Designing a nanobody against a UspA domain-containing protein

The target is a UspA domain-containing protein from an unclassified Arthrobacter: MSIFAGYAHTPEGEAALDHAVGLALKDGVELIVFDLDEKTSDADRVYTPHADSPAVARVRQSGVDHRWLARSDRSDDAPDELLDAAQALDATTIVIGLRSRSRVGKFLLGSNAQRILLGARVPVIAVKAAHDEF

The starting nanobody, numbered sequentially along its chain, is: QVQLVESGGGLVQAGGSLRLSCAASGYTFDIVSMGWYRQAPGKERELVAGIITVNDKTYYADSVKGRFTISRDNAKNTVYLQMNSLKPEDTAVYYCAAYRLSDGLSIYWGQGTQVTVSS

Folding the sequences together gives this model.
């Protein structure tokens, strides 16, 4: 069993990551961080993020059991690769970022988030940025 | 909010032991992890040890493994750090930390307690 975070490098993606860490700690399960903005040549989709990343530091310091995944460097389809990994790793929940406001009529999810929501076979938690100002 | 109060710091000879305590009070029900960090002068604050509240799983920095033990009381509002085989490089201000879920994994810090290890 695992919690998946669809991690985008945006304020809402950071909030989703932090919420996913909390859920994984609360449930005592592994966190899978699927980095939607990175790619890897590793056959298992495993990548080693930069150690200086504030996000990496927060996850490491929380004590949560975790792995970092990214899409194949030969693919542009991060949402489908995330969904395939979530099924293969027995995800019970997927956590994604939700833009709380956009310019003119784009209040909805970003394209990655929308595709994850529509294709997920488990509950999806959508998280807004911690400091949304309208 | 959550308030964290550390105690048990002091001066000790190398090879000695200390036990730190941290009592949590206030709005504590959504704390998912508690732990200890330390900061020596001119260095960044670093993780020492932590405990996950759902299953009491512990985790340690490599530099303290086998020497330090984190534990929690039966009421689960107090964490302890048993520090054995202390070295001069363990000299630092030790901070209790608590992670809350409802604030998007906010970290709450104590005021710190000084630990000084003399040779």
């Amino acid at each position: 069993m695992s919690i998946f975070a669809g991690y985008a490098h945006t304020p809402e993606g950071e909030a989703a990551l932090d919420h996913a860490v909390g859920l994984a700690l609360k449930d005592g399960v592994e966190l899978i961080v699927f980095d939607l903005d990175e790619k890897t040549s590793d056959a298992d989709r495993v990548y080693t993020p930069h150690a200086d990343s504030p996000a990496v530091a927060r996850v490491r310091q929380s004590g949560v059991d975790h792995r970092w995944l990214a899409r194949s460097d030969r693919s542009d389809d991060a949402p489908d690769e995330l969904l395939d990994a979530a099924q293969a790793l027995d995800a019970t929940t997927i956590v994604i970022g939700l833009r709380s406001r956009s310019r003119v009529g784009k209040f909805l999810l970003g394209s990655n988030a929308q595709r994850i929501l529509l294709g997920a076979r488990v509950p999806v938690i959508a998280v807004k940025a911690a400091h949304d100002e309208f | 909010q959550v308030q964290l109060v550390e105690s048990g710091g002091g001066l000790v000879q190398a090879g000695g032991s200390l036990r730190l305590s941290c009592a949590a009070s206030g709005y504590t029900f959504d704390i998912v992890s508690m732990g200890w960090y330390r900061q020596a002068p001119g260095k960044e604050r670093e993780l020492v040890a932590g405990i996950i509240t759902v299953n009491d799983k512990t985790y340690y920095a490599d530099s303290v493994k086998g020497r330090f033990t984190i534990s929690r009381d039966n009421a689960k509002n107090t964490v302890y750090l048993q520090m054995n085989s202390l070295k001069p490089e363990d000299t630092a201000v030790y901070y209790c930390a608590a992670y809350r879920l409802s604030d998007g994994l906010s970290i709450y810090w104590g005021q710190g307690t000084q630990v000084t290890v003399s040779s």

All structures and binding effects here are computed, and only experiments could confirm them.

The first mutant combines the binder changes N55->D and L105->K and is a far poorer predicted binder than the starting design, which remains the template, the best design so far. In the template, L105 in CDR3 rests against target D18 and V21, while N55 in CDR2 grazes target G28. The mutant cannot be placed reliably. Putting a charge where leucine packed may be costly, but the two changes cannot be separated.

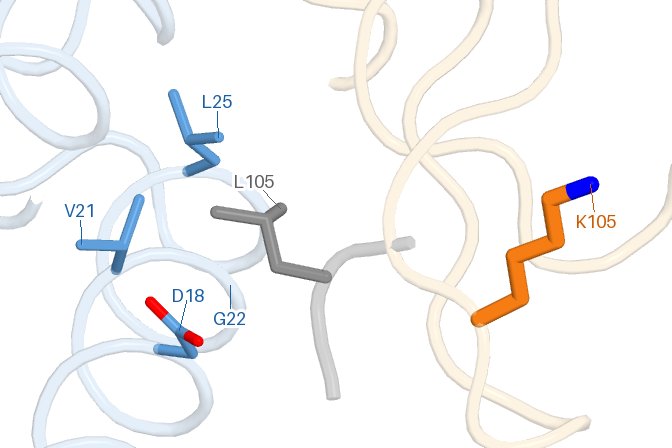
L105->K is overlaid on the template's pose, with the old side chain gray, the new one orange and target D18, V21, G22 and L25 blue. Each close-up shows one of several predicted models, with close polar atoms joined by dashes; only those that persist from model to model count as bonds in the text.

Pairing S33->T with G104->I is predicted to be very harmful. S33 in CDR1 lightly touches target L25 and S62, and G104 brushes target D18. Both replacements branch close to the backbone and could restrict their loops, though the modelled complex is too uncertain to show this.

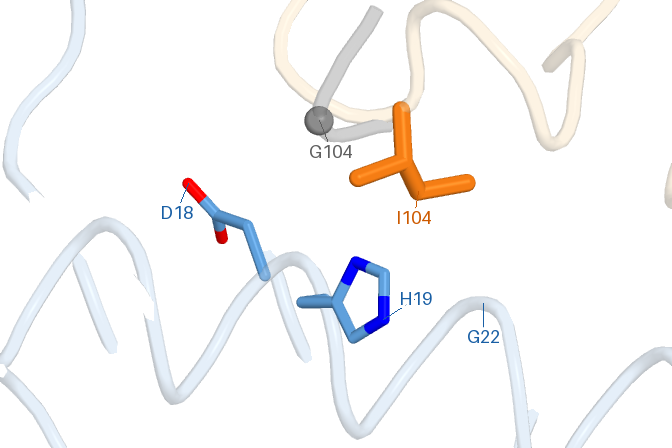
G104->I is shown with target D18, H19 and G22.

L101->A with L105->F makes a poorer predicted binder. These CDR3 leucines lie along one target helix, L101 against its G22 and K26, and L105 against its D18 and V21. No dependable pose emerges. Alanine may cover too little of the helix, or the rigid phenylalanine may fit badly.

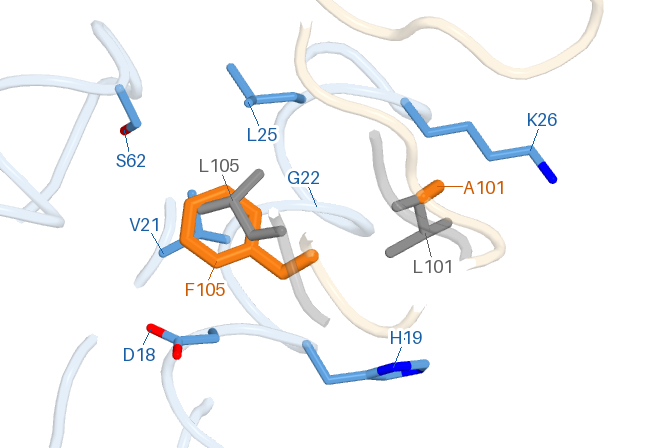
L101->A and L105->F appear with target residues including D18, V21, G22 and K26.

R100->E with G104->K gives a far better predicted binder, which becomes the template. Position 100 has no lasting target contact before or after, and position 104 merely trades a light touch on target D18 for one on H19. The gains lie elsewhere: binder D30 forms a salt bridge with target K26, and binder L47 and D103 make backbone hydrogen bonds to target Q61 and H19, respectively. The pair may act indirectly, perhaps by changing how CDR3 sits.

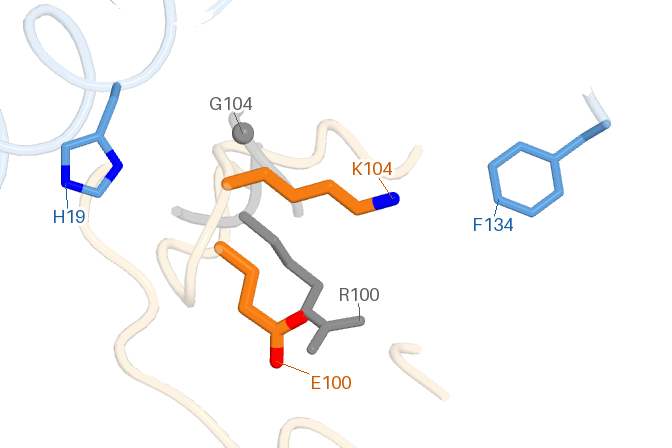
R100->E and G104->K are shown with target H19 and F134.

S33->T alone is predicted to be harmful. Serine and threonine both sit against target L25, but the mutant loses the backbone hydrogen bond between binder L47 and target Q61. The extra methyl group may nudge the binder without adding a useful contact.

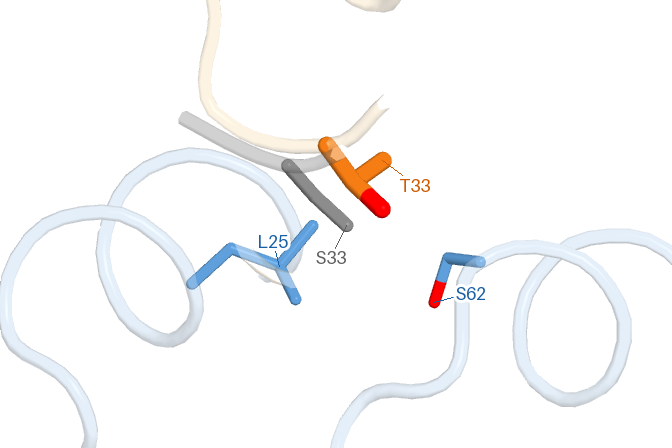
S33->T is shown with target L25 and S62.

The V32->M mutant is a much poorer predicted binder. V32 in CDR1 nestles against target L25 and K26, and with methionine the binder has no reliable placement. The site seems to require compactness as well as hydrophobicity.

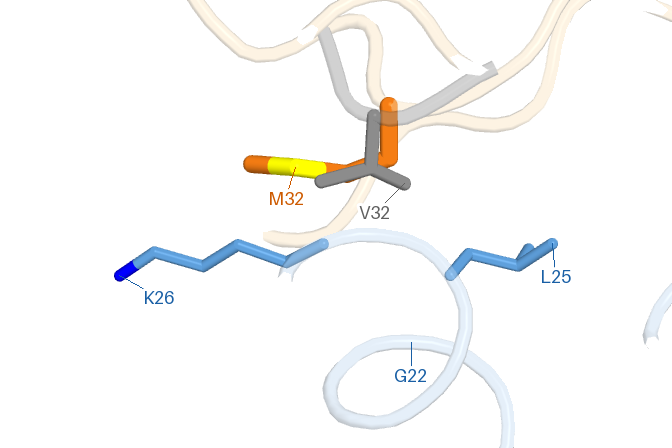
V32->M appears with target G22, L25 and K26.

Together, Y99->K and L101->G are predicted to be very harmful. Y99 lies against target S62 and hydrogen-bonds to the backbone of target Q61, while L101 covers target G22, L23 and K26. The changes remove packing surface from both target helices at once, which may explain why the pose becomes uncertain.

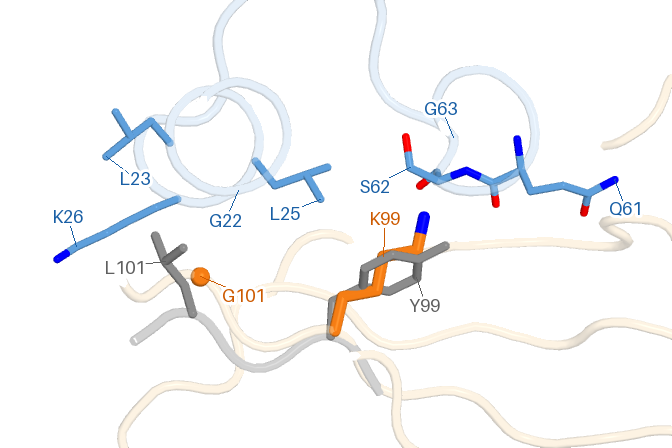
Y99->K and L101->G are overlaid on the template's pose, with target residues including G22, K26, Q61 and S62.

D103->N with L105->I yields a far poorer predicted binder. The backbone hydrogen bond from D103 to target H19 gives way to a glancing contact, and position 105 shifts from target V21 and G22 to D18 and G22. Both changes preserve size, so the lost charge or the altered branching may be responsible.

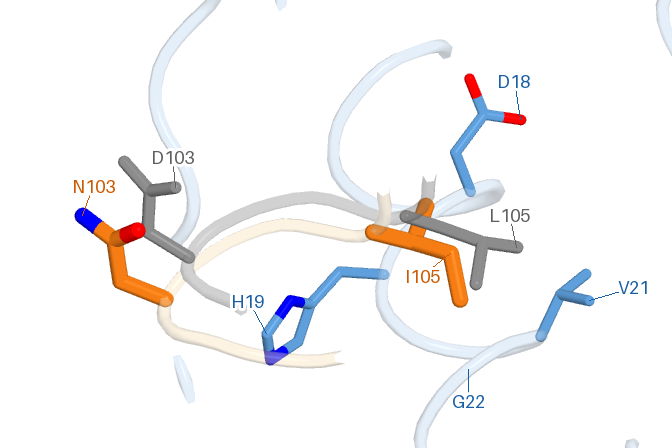
D103->N and L105->I are shown with target D18, H19, V21 and G22.

Combining Y99->M and L105->W is predicted to do great harm. Methionine lacks the ring and hydroxyl of the tyrosine that engages target Q61 and S62, and tryptophan is much bulkier than the leucine on target V21 and G22. Either could account for the absence of a credible pose.

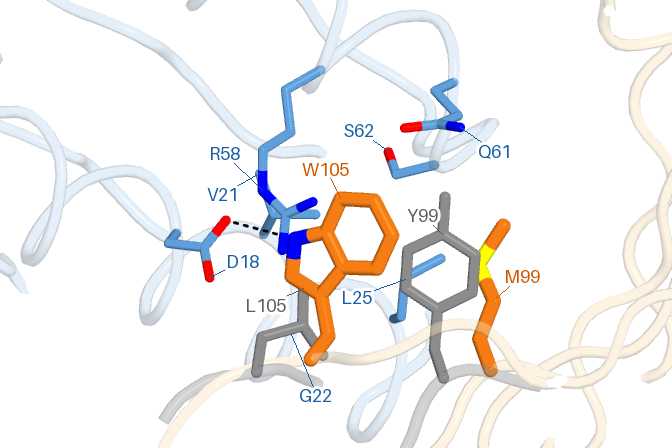
Y99->M and L105->W appear with target residues including V21, G22, Q61 and S62.

With K104->N, the nanobody is a poorer predicted binder. Lysine's faint contact with target H19 disappears, as does the backbone hydrogen bond from binder L47 to target Q61. This single change suggests that K104 contributes to the template, although its slight contact hardly explains why.

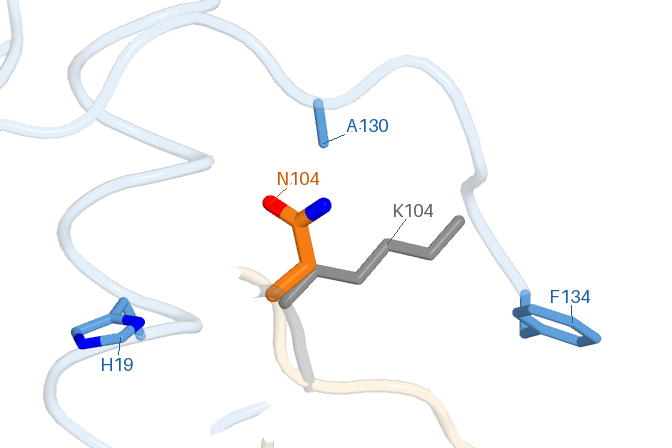
K104->N is shown with target H19, A130 and F134.

The mutant carrying V32->L and L101->Y is a far poorer predicted binder. L32 adds target G22 to its contacts, and Y101 hydrogen-bonds to target H19 while leaving L23 and K26. Meanwhile, binder D30 loses its salt bridge to target K26, and binder L47 and D103 lose their backbone hydrogen bonds. New local contacts can come at a price across the interface.

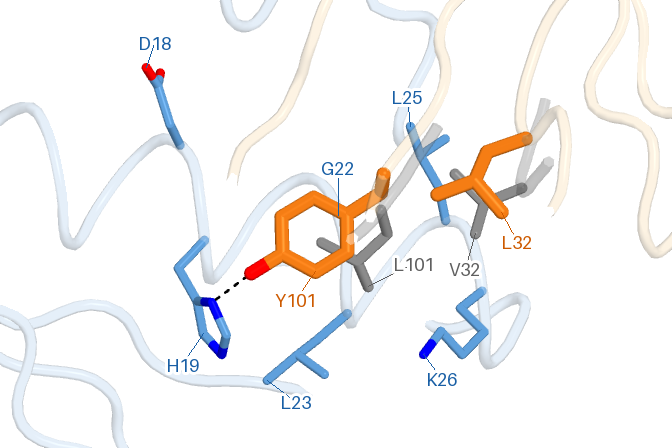
V32->L and L101->Y appear with target residues including H19, G22, L25 and K26.

V32->Y is predicted to be highly harmful. A large aromatic side chain replaces the valine on target L25 and K26, and no trustworthy pose results. As with methionine, crowding is a plausible cause.

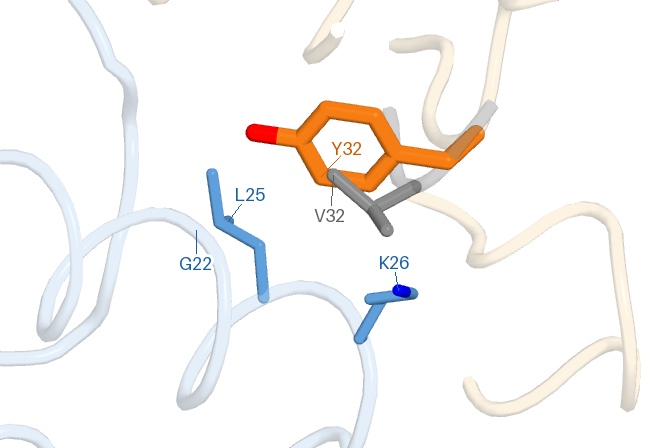
V32->Y is shown with target G22, L25 and K26.

Changing CDR2 with N55->L and K57->Y produces a much poorer predicted binder. N55 only skims target G28, but K57 forms a salt bridge with target D65 that neutral tyrosine cannot reproduce. That loss is a reasonable suspect, though the changes are paired and the mutant's placement is unresolved.

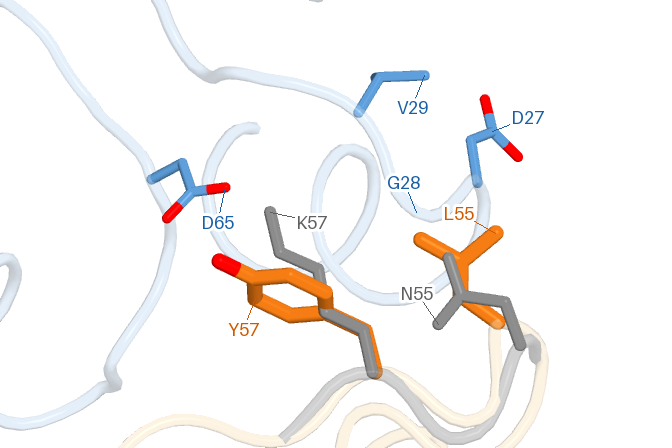
N55->L and K57->Y are overlaid on the template's pose, with target D27, G28, V29 and D65.

On its own, V32->L is predicted to be very harmful. Leucine keeps target L25 and K26 and also reaches G22. However, target K26 loses both its salt bridge with binder D30 and its packing with binder L101, and the backbone bond from binder D103 to target H19 goes too. One extra carbon seems enough to displace the neighbors, so the earlier double mutant says little against an aromatic residue at 101.

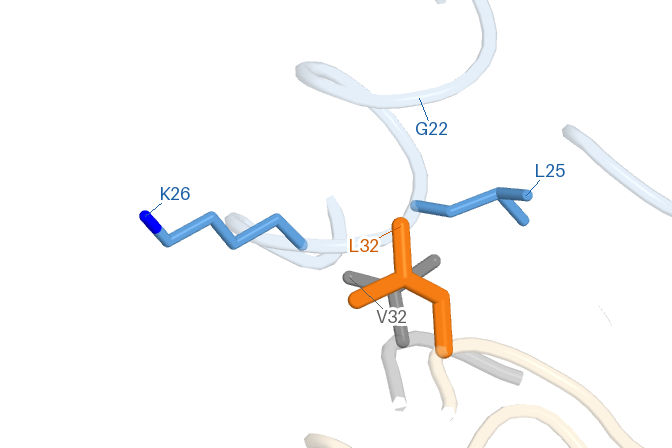
V32->L appears with target G22, L25 and K26.

S33->T with L105->M makes a far poorer predicted binder. Packing on target L25 fades to a light touch at T33, while M105 adds target D18 to V21 and G22. Binder L47 now rests on target Q61 without its hydrogen bond. Because S33->T alone costs less on this template, methionine probably adds to the damage despite its wider reach.

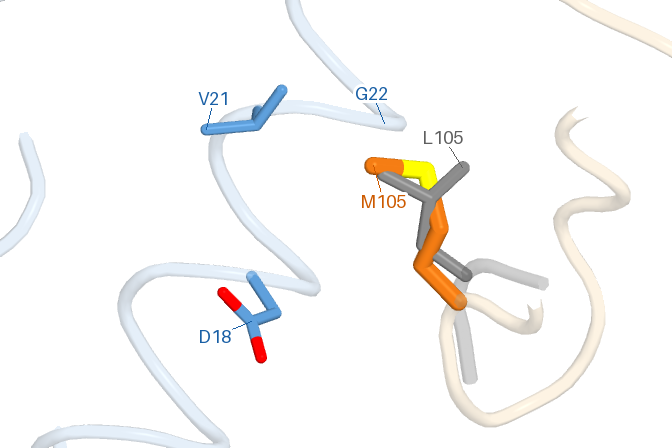
L105->M is shown with target D18, V21 and G22.

S33->N is predicted to be helpful, and this mutant becomes the template. Where serine leaned on target L25, asparagine hydrogen-bonds to the backbone of target S62. Its amide reaches farther than the hydroxyl of serine or threonine, which may explain the preference. The new bond apparently outweighs two losses at target Q61, the packing by binder Y37 and the backbone bond from binder L47.

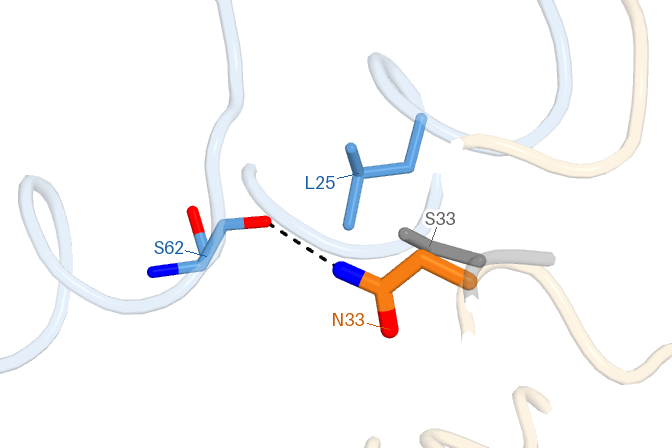
S33->N is shown with target L25 and S62.

I52->P with S102->F results in a far poorer predicted binder. In the template, I52 in CDR2 presses against target L25, and S102 only grazes target H19. Proline could distort the CDR2 backbone, and phenylalanine could crowd the target helix, but the mutant's pose is too uncertain to tell.

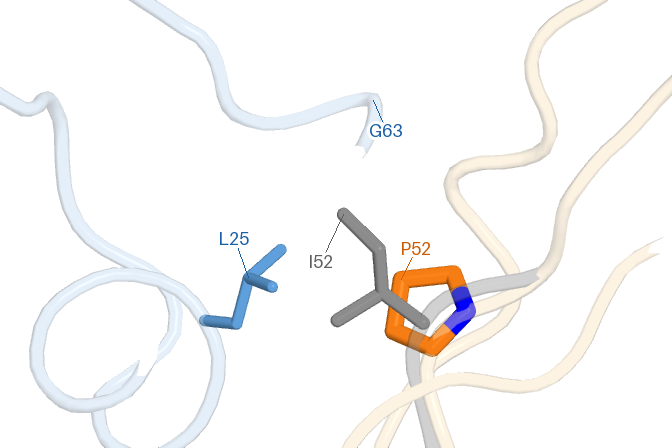
I52->P is overlaid on the template's pose, with target L25 and G63.

F29->D with L101->F gives a better predicted binder, and both changes are kept. F101 retains leucine's contacts with target G22, L23 and K26 and extends to H19. Because glycine has no side chain, target G22 may offer a flat seat for the ring. Binder D30 loses its salt bridge and binder V54 its packing, both with target K26, and binder L105 leaves target G22. Position 29 makes no lasting target contact as either residue, but an indirect contribution cannot be excluded.

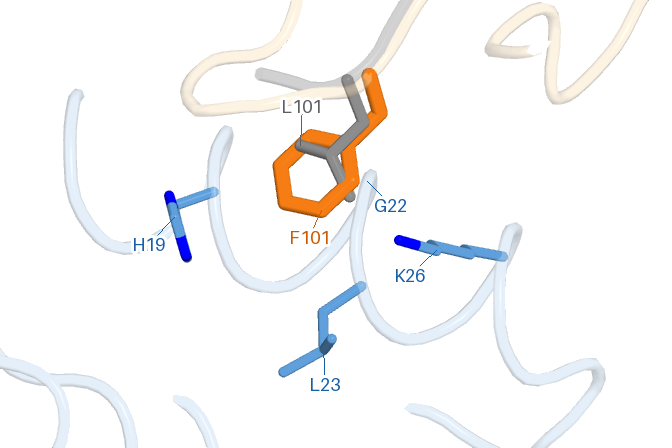
L101->F is shown with target H19, G22, L23 and K26.

The best design overall carries F29->D, S33->N, R100->E, L101->F and G104->K. It is a far better predicted binder than the starting nanobody, and its interface is modelled with confidence. Its sequence is: QVQLVESGGGLVQAGGSLRLSCAASGYTDDIVNMGWYRQAPGKERELVAGIITVNDKTYYADSVKGRFTISRDNAKNTVYLQMNSLKPEDTAVYYCAAYEFSDKLSIYWGQGTQVTVSS

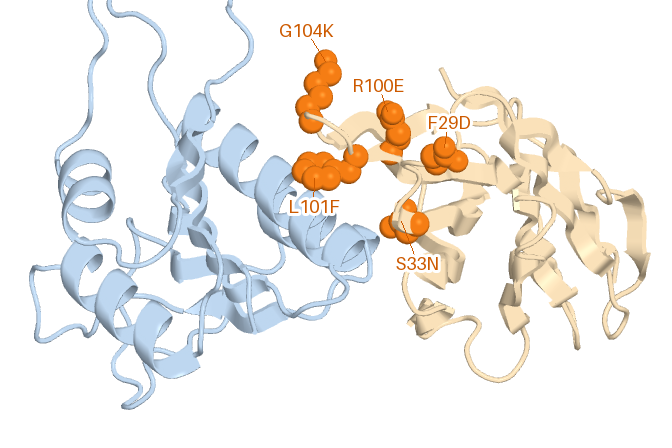
The whole final complex is shown with the target pale blue, the binder pale orange and the side chains that differ from the start as orange spheres.

The predictions favor a binder that covers the target helix from D18 to K26 with closely fitted hydrophobic side chains: compact V32 on target L25 and K26, I52 on target L25, F101 across target H19, G22, L23 and K26, and L105 on target D18 and V21. Beside that helix they favor polar partners, with binder N33 and Y59 hydrogen-bonding to the backbone of target S62, and binder K57 pairing with target D65 and the backbone of G63. Binder Y37 and L47 rest on target Q61, and binder Y99 on target S62. The binder's E100 and K104 are also favored as a pair, despite making little direct contact.

The predictions argue against enlarging binder V32, placing threonine at 33 or exchanging K104 for asparagine. Replacing binder I52, K57, Y99 or L105, or shrinking position 101, also looks unfavorable, though that evidence comes only from double mutants.